The target is a DUF4440 domain-containing protein from Bacteria, and the binder is a nanobody of 124 residues. Both chains are numbered sequentially from their first residue, so binder positions do not follow an antibody numbering scheme.

Target sequence: MTPATIPQGFRDTNRIFEEEVVGKGDFAALARVYTNDATILPPGAGMITGLAPIQEFWKQAAVALGVKSLLLHSLSVEVLGDTAYEIGRAEIVTAGDPMNVKYVVVWKHDGASWKWHVDIWNAAS

Starting nanobody sequence: QVQLVESGGGLVQAGGSLKVSCAASGRFFSFYSMAWFRQAPGKEREFVSGISNEGSITYADSVKGRFTISRDNTKNTVSLQMDSLKPEDTAVYYCAAKFLLTSGLNRPSNFKYWGQGTQVTVSS

Predicted starting complex, target first:
Amino acid sequence: MTPATIPQGFRDTNRIFEEEVVGKGDFAALARVYTNDATILPPGAGMITGLAPIQEFWKQAAVALGVKSLLLHSLSVEVLGDTAYEIGRAEIVTAGDPMNVKYVVVWKHDGASWKWHVDIWNAAS
Amino acid sequence: QVQLVESGGGLVQAGGSLKVSCAASGRFFSFYSMAWFRQAPGKEREFVSGISNEGSITYADSVKGRFTISRDNTKNTVSLQMDSLKPEDTAVYYCAAKFLLTSGLNRPSNFKYWGQGTQVTVSS
């Protein structure tokens, strides 16, 4: 099933996360994924605000979970000018059991690209 | 990434009390769920108590009401206060850590990081 119309910039940004950040371990590339003042809401943890601590979180998570690959699937998107929200699912291959999560991302366009501004996820089931 | 060192084990008489502690090194301790497991000679490693990264606590039925788990994120420690000790509590006690609460705390296979253990011996 094809999701609702997805701006090309969303696919570009999601590919950076999947391929460069996760696939290559290039956590500096998160600067092209998240806004500078973004917030993430990891399951069972406090909120993390700001690009630098978000980069440190994903570095720690990748090692701690043994993340091998991650695939994002957008299910729906609503665009409201230079802001959008997306509901999706992710499949995460780890050194342990695979993880499946559902997520909401609030996107912002900063004049150049679409980036993740708020990112919340938890277990799909 | 995370190294765990237990301390506080020893010999105690039945009915006595003992506190074991686990010092963690590494960054972002507050994002780790922590658990204590124990292993007696000839037995499988069994769950004792866990405390999630957000502070949710679980105990094995055999220790409820006698053991208290706590954590101090400023000192990067998790502790287990053991009261009303029984000879059956004799075991090596292991501290374990996992990133976030992505699965249950009661299975050893869910934990990536382990300490070397500390011996607790309860004499009758």
């Amino acid at each position: 099933m094809t999701p609702a119309t997805i701006p090309q910039g969303f696919r570009d940004t999601n590919r950076i996360f999947e391929e460069e950040v996760v696939g290559k371990g290039d956590f500096a590339a998160l600067a092209r994924v998240y806004t500078n003042d973004a917030t993430i809401l990891p399951p069972g943890a406090g909120m993390i605000t700001g690009l630098a601590p978000i980069q440190e979180f994903w570095k720690q998570a990748a090692v701690a979970l043994g993340v091998k690959s991650l695939l994002l699937h957008s299910l729906s998107v609503e665009v409201l000018g230079d802001t959008a929200y997306e509901i999706g699912r992710a499949e995460i291959v780890t050194a342990g059991d695979p993880m499946n999560v559902k997520y909401v991302v609030v996107w912002k366009h900063d004049g150049a690209s679409w980036k993740w501004h708020v990112d919340i996820w938890n277990a799909a089931s | 990434q995370v190294q765990l060192v237990e301390s506080g084990g020893g010999l105690v008489q039945a009915g006595g009390s003992l506190k074991v502690s686990c010092a963690a090194s590494g960054r972002f301790f507050s994002f780790y769920s922590m658990a204590w497991f124990r292993q007696a000679p000839g037995k499988e490693r069994e769950f004792v108590s866990g405390i999630s990264n957000e502070g949710s606590i679980t105990y094995a039925d055999s220790v409820k009401g006698r053991f208290t788990i706590s954590r101090d994120n400023t000192k990067n420690t998790v502790s287990l206060q053991m009261d009303s000790l029984k000879p059956e509590d004799t075991a090596v006690y292991y501290c374990a850590a996992k990133f976030l609460l992505t699965s249950g705390l009661n299975r050893p296979s869910n934990f990536k990081y382990w300490g070397q253990g500390t011996q607790v011996t309860v004499s009758s």

The starting nanobody sits over a target helix running from about Phe57 to Leu65 and over the loop before it, around Gly44 and Ala45. In its first binding loop, Arg27 forms a salt bridge with target Glu56, Phe28 and Tyr32 lie against Gln60, and Phe31 covers Ala45, Ile48 and Phe57. In the second loop, Asn53 and Glu54 reach Gly44 and Ala45. In the third, Phe99 is buried among Phe57, Gln60, Ala61, Ala64 and Leu65, while Lys112 hydrogen-bonds to the backbone of Val63. Structures and outcomes alike are computed, not measured: each ranking reflects how favorably a model rates the interface.

Trial 1 makes three changes to the starting design, which is the first lead: phenylalanine 31 to arginine, phenylalanine 99 to tyrosine and lysine 112 to isoleucine. The old residues touch the Ala45 loop, the helix and Val63, respectively. If all three go ahead, the current lead is predicted to remain the better binder of the target. The variant has no reliable modelled pose, so its contacts cannot be read, and the loss cannot be assigned to any one change.

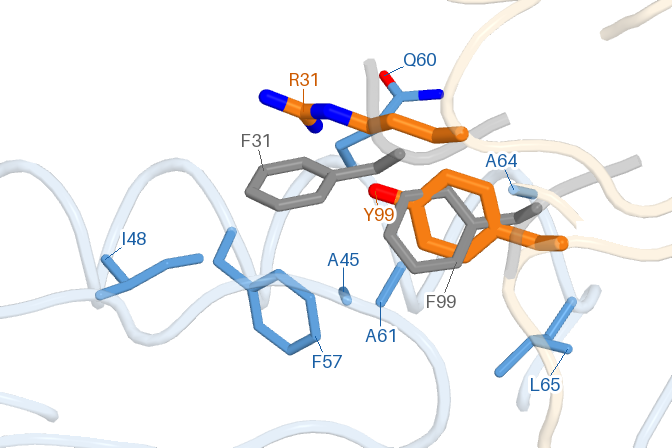
Phenylalanine 31 to arginine and phenylalanine 99 to tyrosine near target Ala45, Phe57, Ala61 and Leu65, with old side chains gray, new ones orange and the target blue. Only one of the repeated predictions is pictured each time, with dashes for its possible hydrogen bonds; the text follows the consensus of the predictions, so the two can differ.

Trial 2 makes one change to the same lead, phenylalanine 99 to tyrosine, at the side chain buried against Phe57, Ala61, Ala64 and Leu65. The predicted binding outcome, with the current lead as the point of comparison, is a loss. Again the pose is too uncertain to show new contacts. A likely reason is that tyrosine brings a polar hydroxyl into a mostly greasy pocket.

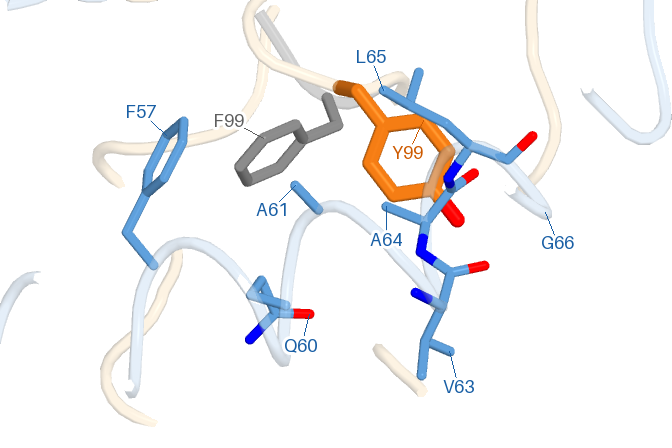
Phenylalanine 99 to tyrosine, laid onto the earlier design's pose, near target Phe57, Ala61, Ala64 and Leu65.

Trial 3 combines asparagine 53 to glutamine, glutamate 54 to glycine and phenylalanine 99 to valine. Asn53 hydrogen-bonds to the backbone of target Gly44, Glu54 does the same at Ala45, and Phe99 fills the helix pocket. Probably, the trio leaves the binder holding the target far less tightly. No trustworthy contacts emerge. Valine is smaller than phenylalanine and may underfill the pocket, but the other two changes could share the blame.

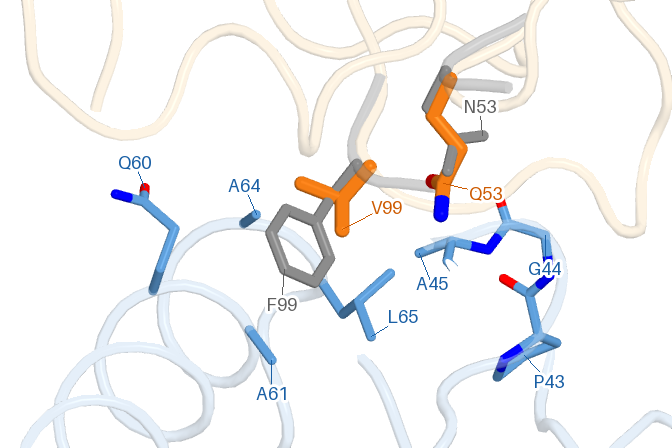
Asparagine 53 to glutamine and phenylalanine 99 to valine, laid onto the earlier design's pose, near target Gly44, Ala45, Ala61 and Leu65.

Trial 4 takes phenylalanine 31 to alanine, removing the ring that lies on target Ala45, Ile48 and Phe57. If this change goes ahead, the current lead is predicted to be outperformed as a binder of the target. Ala31 keeps only a slight touch on Ala45, while binder Gln1 now rests on Gln60. The contacts alone do not explain the gain; perhaps the bulky ring crowded this loop. The alanine variant becomes the current lead.

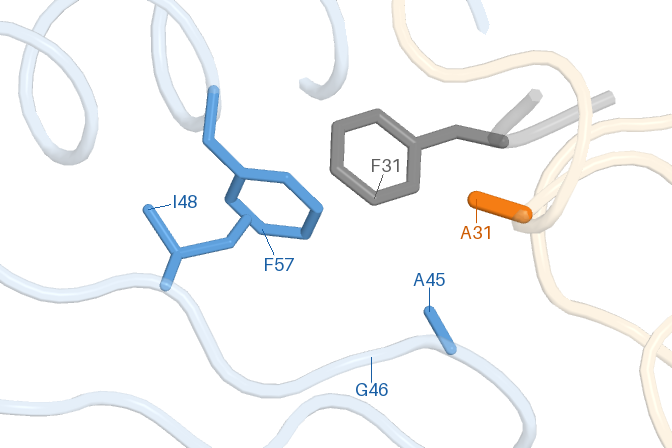
Phenylalanine 31 to alanine near target Ala45, Ile48 and Phe57.

Trial 5 adds phenylalanine 28 to tyrosine, lysine 98 to arginine and leucine 100 to tryptophan. In the lead, Phe28 lies on target Ile48, Glu56, Phe57 and Gln60, Lys98 has no steady contact, and Leu100 only grazes Pro42, Pro43 and Phe57. The predicted binding outcome for the three together, against the current lead, is a gain. Trp100 now covers Pro43, Phe57, Leu65, Met99 and Trp121 and hydrogen-bonds to the backbone of Pro43; Arg98 hydrogen-bonds to Thr94; and the backbone of Ala31 pairs with that of Gly44. Hydrogen bonds from Tyr32, Asn53 and Lys112 disappear. The broad aromatic surface of tryptophan plausibly helps, though the trial does not separate the three changes. All are carried forward.

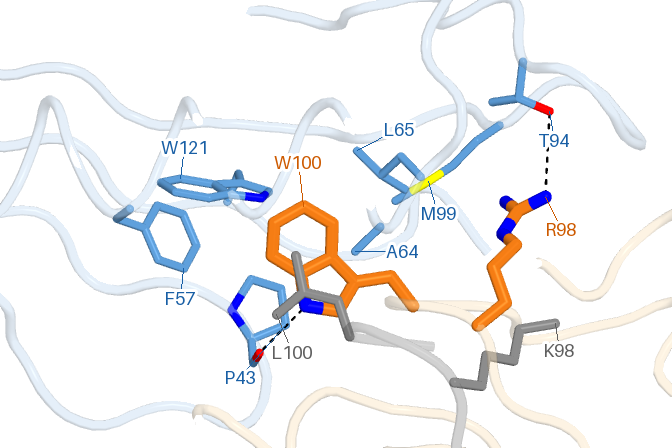
Leucine 100 to tryptophan and lysine 98 to arginine near target Pro43, Phe57, Leu65, Thr94, Met99 and Trp121.

Trial 6 changes glycine 104 to glutamate, at a spot where the glycine makes slight contact with target Asp97. Probably, this change leaves the binder binding the target less tightly. Glu104 also makes only slight contact with Asp97, and two like negative charges placed close together would be expected to repel. The lead is unchanged.

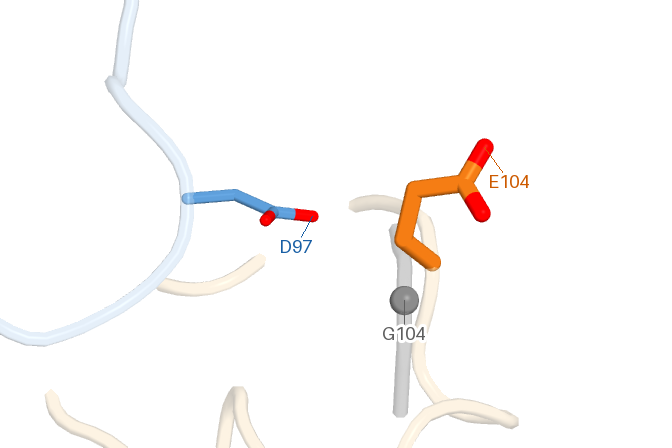
Glycine 104 to glutamate near target Asp97.

Trial 7 changes arginine 107 to alanine, at the residue that forms a salt bridge with target Asp97. If it goes ahead, the current lead is predicted to be by far the better binder of the target. Ala107 has no steady contact, and new contacts elsewhere, such as Thr102 against Ala123, do not make up for it. The likely reason is the lost charge pairing with Asp97.

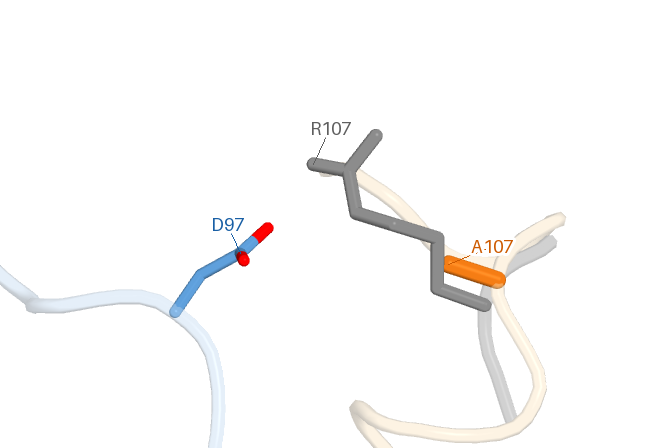
Arginine 107 to alanine near target Asp97.

Trial 8 returns to phenylalanine 99 to tyrosine, now on a lead that carries Trp100. Phe99 still sits among target Phe57, Ala61, Ala64 and Leu65. The predicted binding outcome, compared with the current lead, is a large loss. The model does not settle on a pose, but the earlier inference still fits: this pocket seems to suit a ring without a hydroxyl.

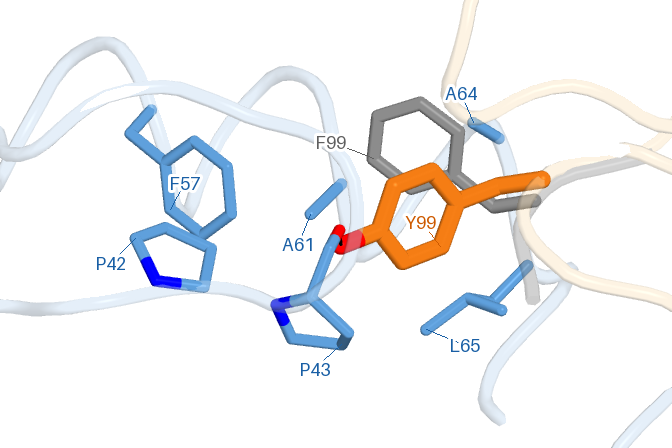
Phenylalanine 99 to tyrosine near target Phe57, Ala61, Ala64 and Leu65.

Trial 9 changes arginine 107 to glycine, again at the salt bridge with target Asp97. Probably, this leaves the binder binding the target much less tightly. The variant's pose is unreliable. Like alanine, glycine has no charge to offer the aspartate, which is the simplest explanation.

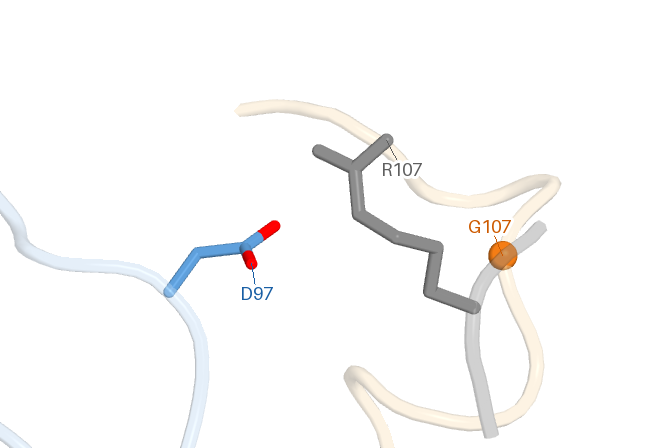
Arginine 107 to glycine near target Asp97.

Trial 10 changes tyrosine 32 to glutamate. In the lead, Tyr32 lies against target Ala64. If this change goes ahead, the current lead is expected to stay the better binder of the target. Glu32 hardly meets Ala64, and contacts from Ala31 to Gly44 and from Phe99 to Phe57 are lost too. A charged side chain is probably a poor partner for the small, nonpolar alanine.

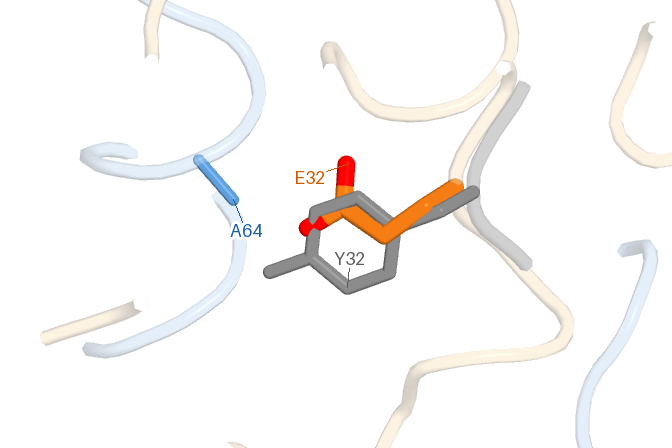
Tyrosine 32 to glutamate near target Ala64.

Trial 11 combines tyrosine 28 to leucine, arginine 98 to tyrosine and tryptophan 100 to arginine. The old residues cover Ile48, Phe57 and Gln60, hydrogen-bond to Thr94, and fill the patch from Pro43 to Trp121. The predicted binding outcome, set against the current lead, is a large loss. With no dependable pose, the damage cannot be divided among the three, although a charged arginine in place of Trp100 seems ill suited to so greasy a patch.

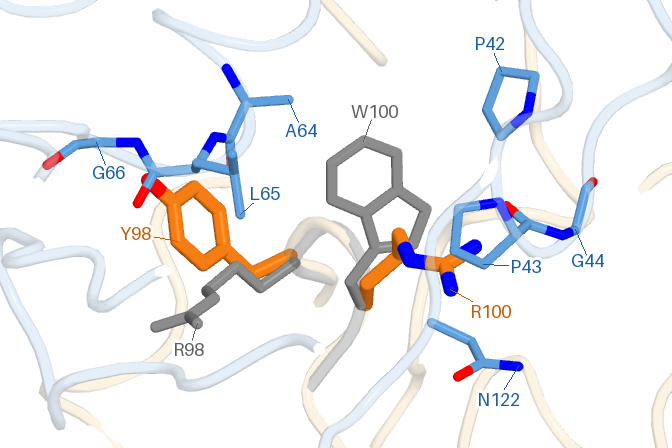
Tryptophan 100 to arginine and arginine 98 to tyrosine, laid onto the earlier design's pose, near target Pro43, Gly44, Ala64 and Leu65.

Trial 12 combines arginine 98 to asparagine, phenylalanine 99 to isoleucine and asparagine 110 to serine. Arg98 hydrogen-bonds to target Thr94, Phe99 fills the helix pocket, and Asn110 hydrogen-bonds to both the side chain and the backbone of Asp97. Probably, the trio leaves the binder binding the target far less tightly. The new contacts are unresolved, and this trial alone cannot say which change matters most.

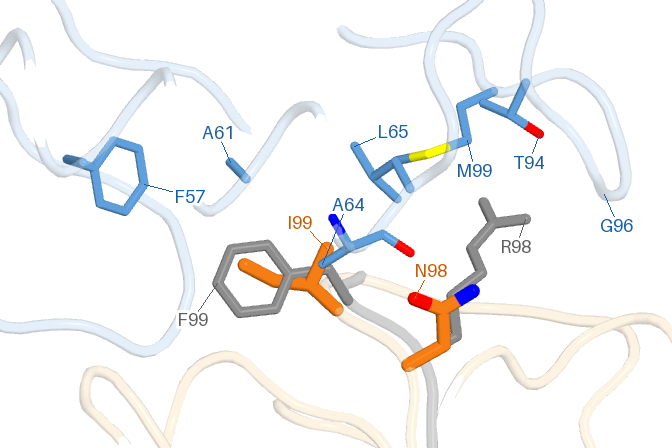
Phenylalanine 99 to isoleucine and arginine 98 to asparagine near target Phe57, Ala61, Leu65 and Thr94.

Trial 13 tests arginine 98 to asparagine by itself, at the hydrogen bond to target Thr94. If it goes ahead, the current lead is predicted to be by far the better binder of the target. The pose is not reliable enough to read, but asparagine is much shorter and probably cannot reach Thr94 as arginine does. This change alone is thus enough for a large predicted loss.

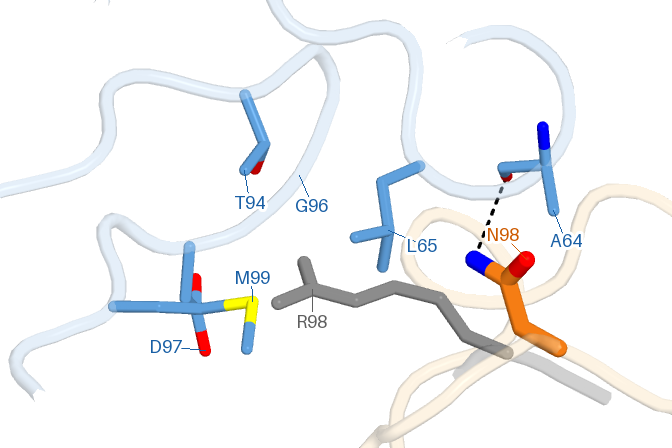
Arginine 98 to asparagine near target Leu65, Thr94 and Met99.

Trial 14 changes lysine 112 to glutamine, where the lysine lies against target Val63. The predicted binding outcome, with the current lead as the point of comparison, is a gain. Gln112 rests on Ala64, Leu65 and Gly66 instead, although Ala31 loses its packing on Gly44. An uncharged side chain plausibly suits this largely nonpolar stretch better than lysine. The glutamine variant becomes the current lead.

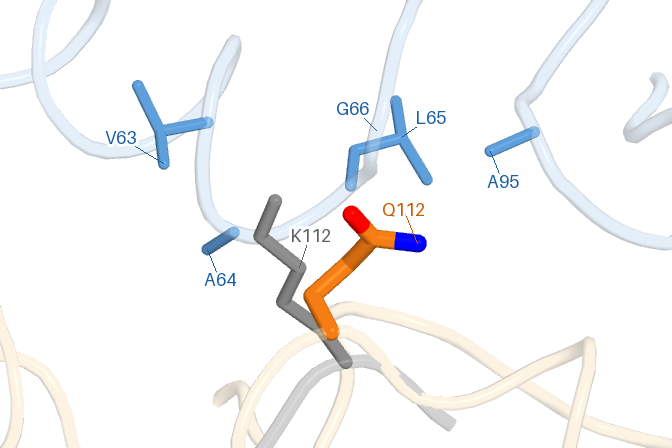
Lysine 112 to glutamine near target Val63, Ala64, Leu65 and Gly66.

Trial 15 changes alanine 31 back to phenylalanine. In the lead, the backbone of Ala31 hydrogen-bonds with that of target Gly44. Probably, this change leaves the binder binding the target far less tightly. No firm pose is available, but the result agrees with the earlier exchange at this position: a large ring seems to be a poor fit beside this loop.

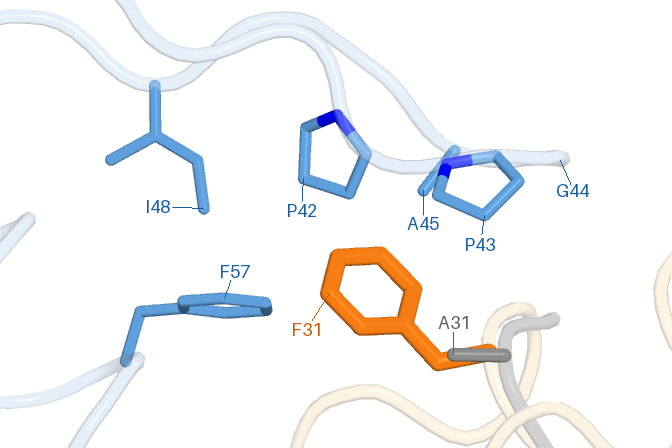
Alanine 31 to phenylalanine near target Pro43, Gly44, Ala45 and Phe57.

Trial 16 changes glutamine 112 to leucine, at the side chain resting on target Ala64, Leu65 and Gly66. If it goes ahead, the current lead is predicted to be by far the better binder of the target. Leu112 keeps only Leu65, and Tyr28 loses Ile48. The two side chains are similar in size, so glutamine's polarity may matter, though the contacts do not show how.

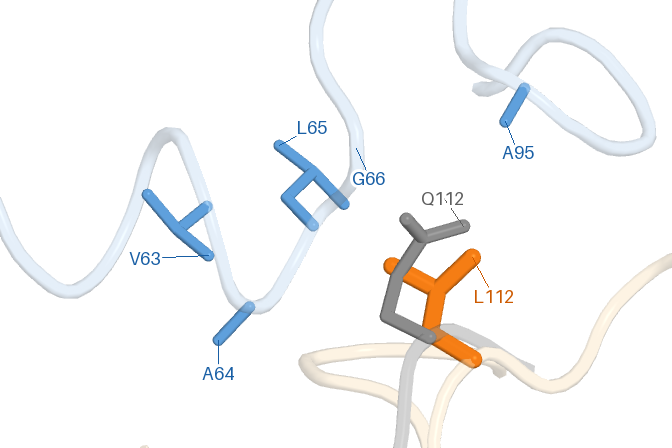
Glutamine 112 to leucine near target Ala64, Leu65 and Gly66.

Trial 17 changes tryptophan 100 to phenylalanine, at the side chain spanning target Pro43, Phe57, Leu65, Met99 and Trp121. The predicted binding outcome, compared with the current lead, is a large loss. The new pose is unclear. Phenylalanine is aromatic but smaller, and it cannot replace tryptophan's hydrogen bond to the backbone of Pro43.

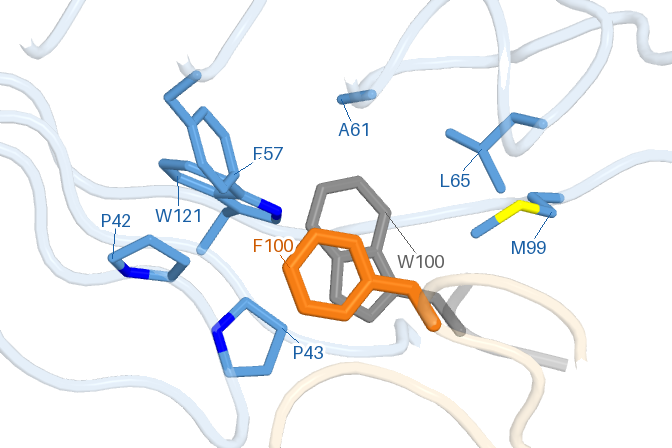
Tryptophan 100 to phenylalanine near target Pro43, Phe57, Leu65, Met99 and Trp121.

The overall best is therefore the lead from trial 14, which carries tyrosine 28, alanine 31, arginine 98, tryptophan 100 and glutamine 112. It is predicted to bind far better than the starting design, and its modelled interface is confident.

Final nanobody sequence: QVQLVESGGGLVQAGGSLKVSCAASGRYFSAYSMAWFRQAPGKEREFVSGISNEGSITYADSVKGRFTISRDNTKNTVSLQMDSLKPEDTAVYYCAARFWLTSGLNRPSNFQYWGQGTQVTVSS

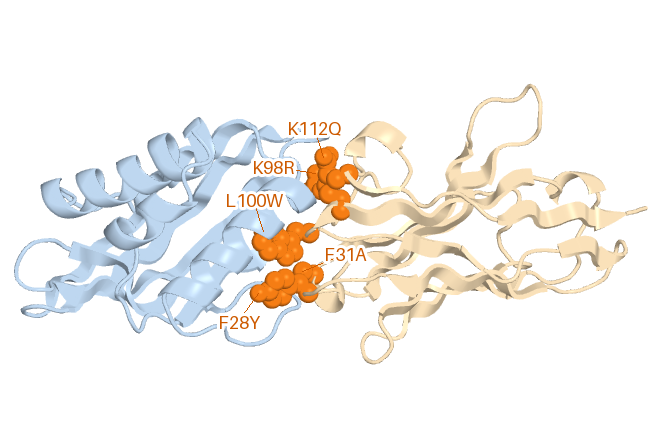
The whole final complex, with the target pale blue, the binder pale orange and the side chains that differ from the start shown as orange spheres.

For this target, the predictions favor a third binding loop that does most of the work. Position 99 wants phenylalanine in the pocket of Phe57, Ala61, Ala64 and Leu65; tyrosine fails there twice, while valine and isoleucine were tried only alongside other changes. Position 100 wants the full size of tryptophan. Position 98 favors arginine, which reaches Thr94, over asparagine. Position 107 needs arginine's positive charge opposite Asp97, and added negative charge nearby is best avoided. Position 112 favors glutamine over both lysine and leucine. In the first loop, position 31 should stay small beside Gly44, and position 32 favors tyrosine over glutamate. Tyrosine 28 belongs to the best design, but its own share is untested, as are the separate roles of positions 53, 54 and 110. Whether any of these nanobodies truly binds remains unknown.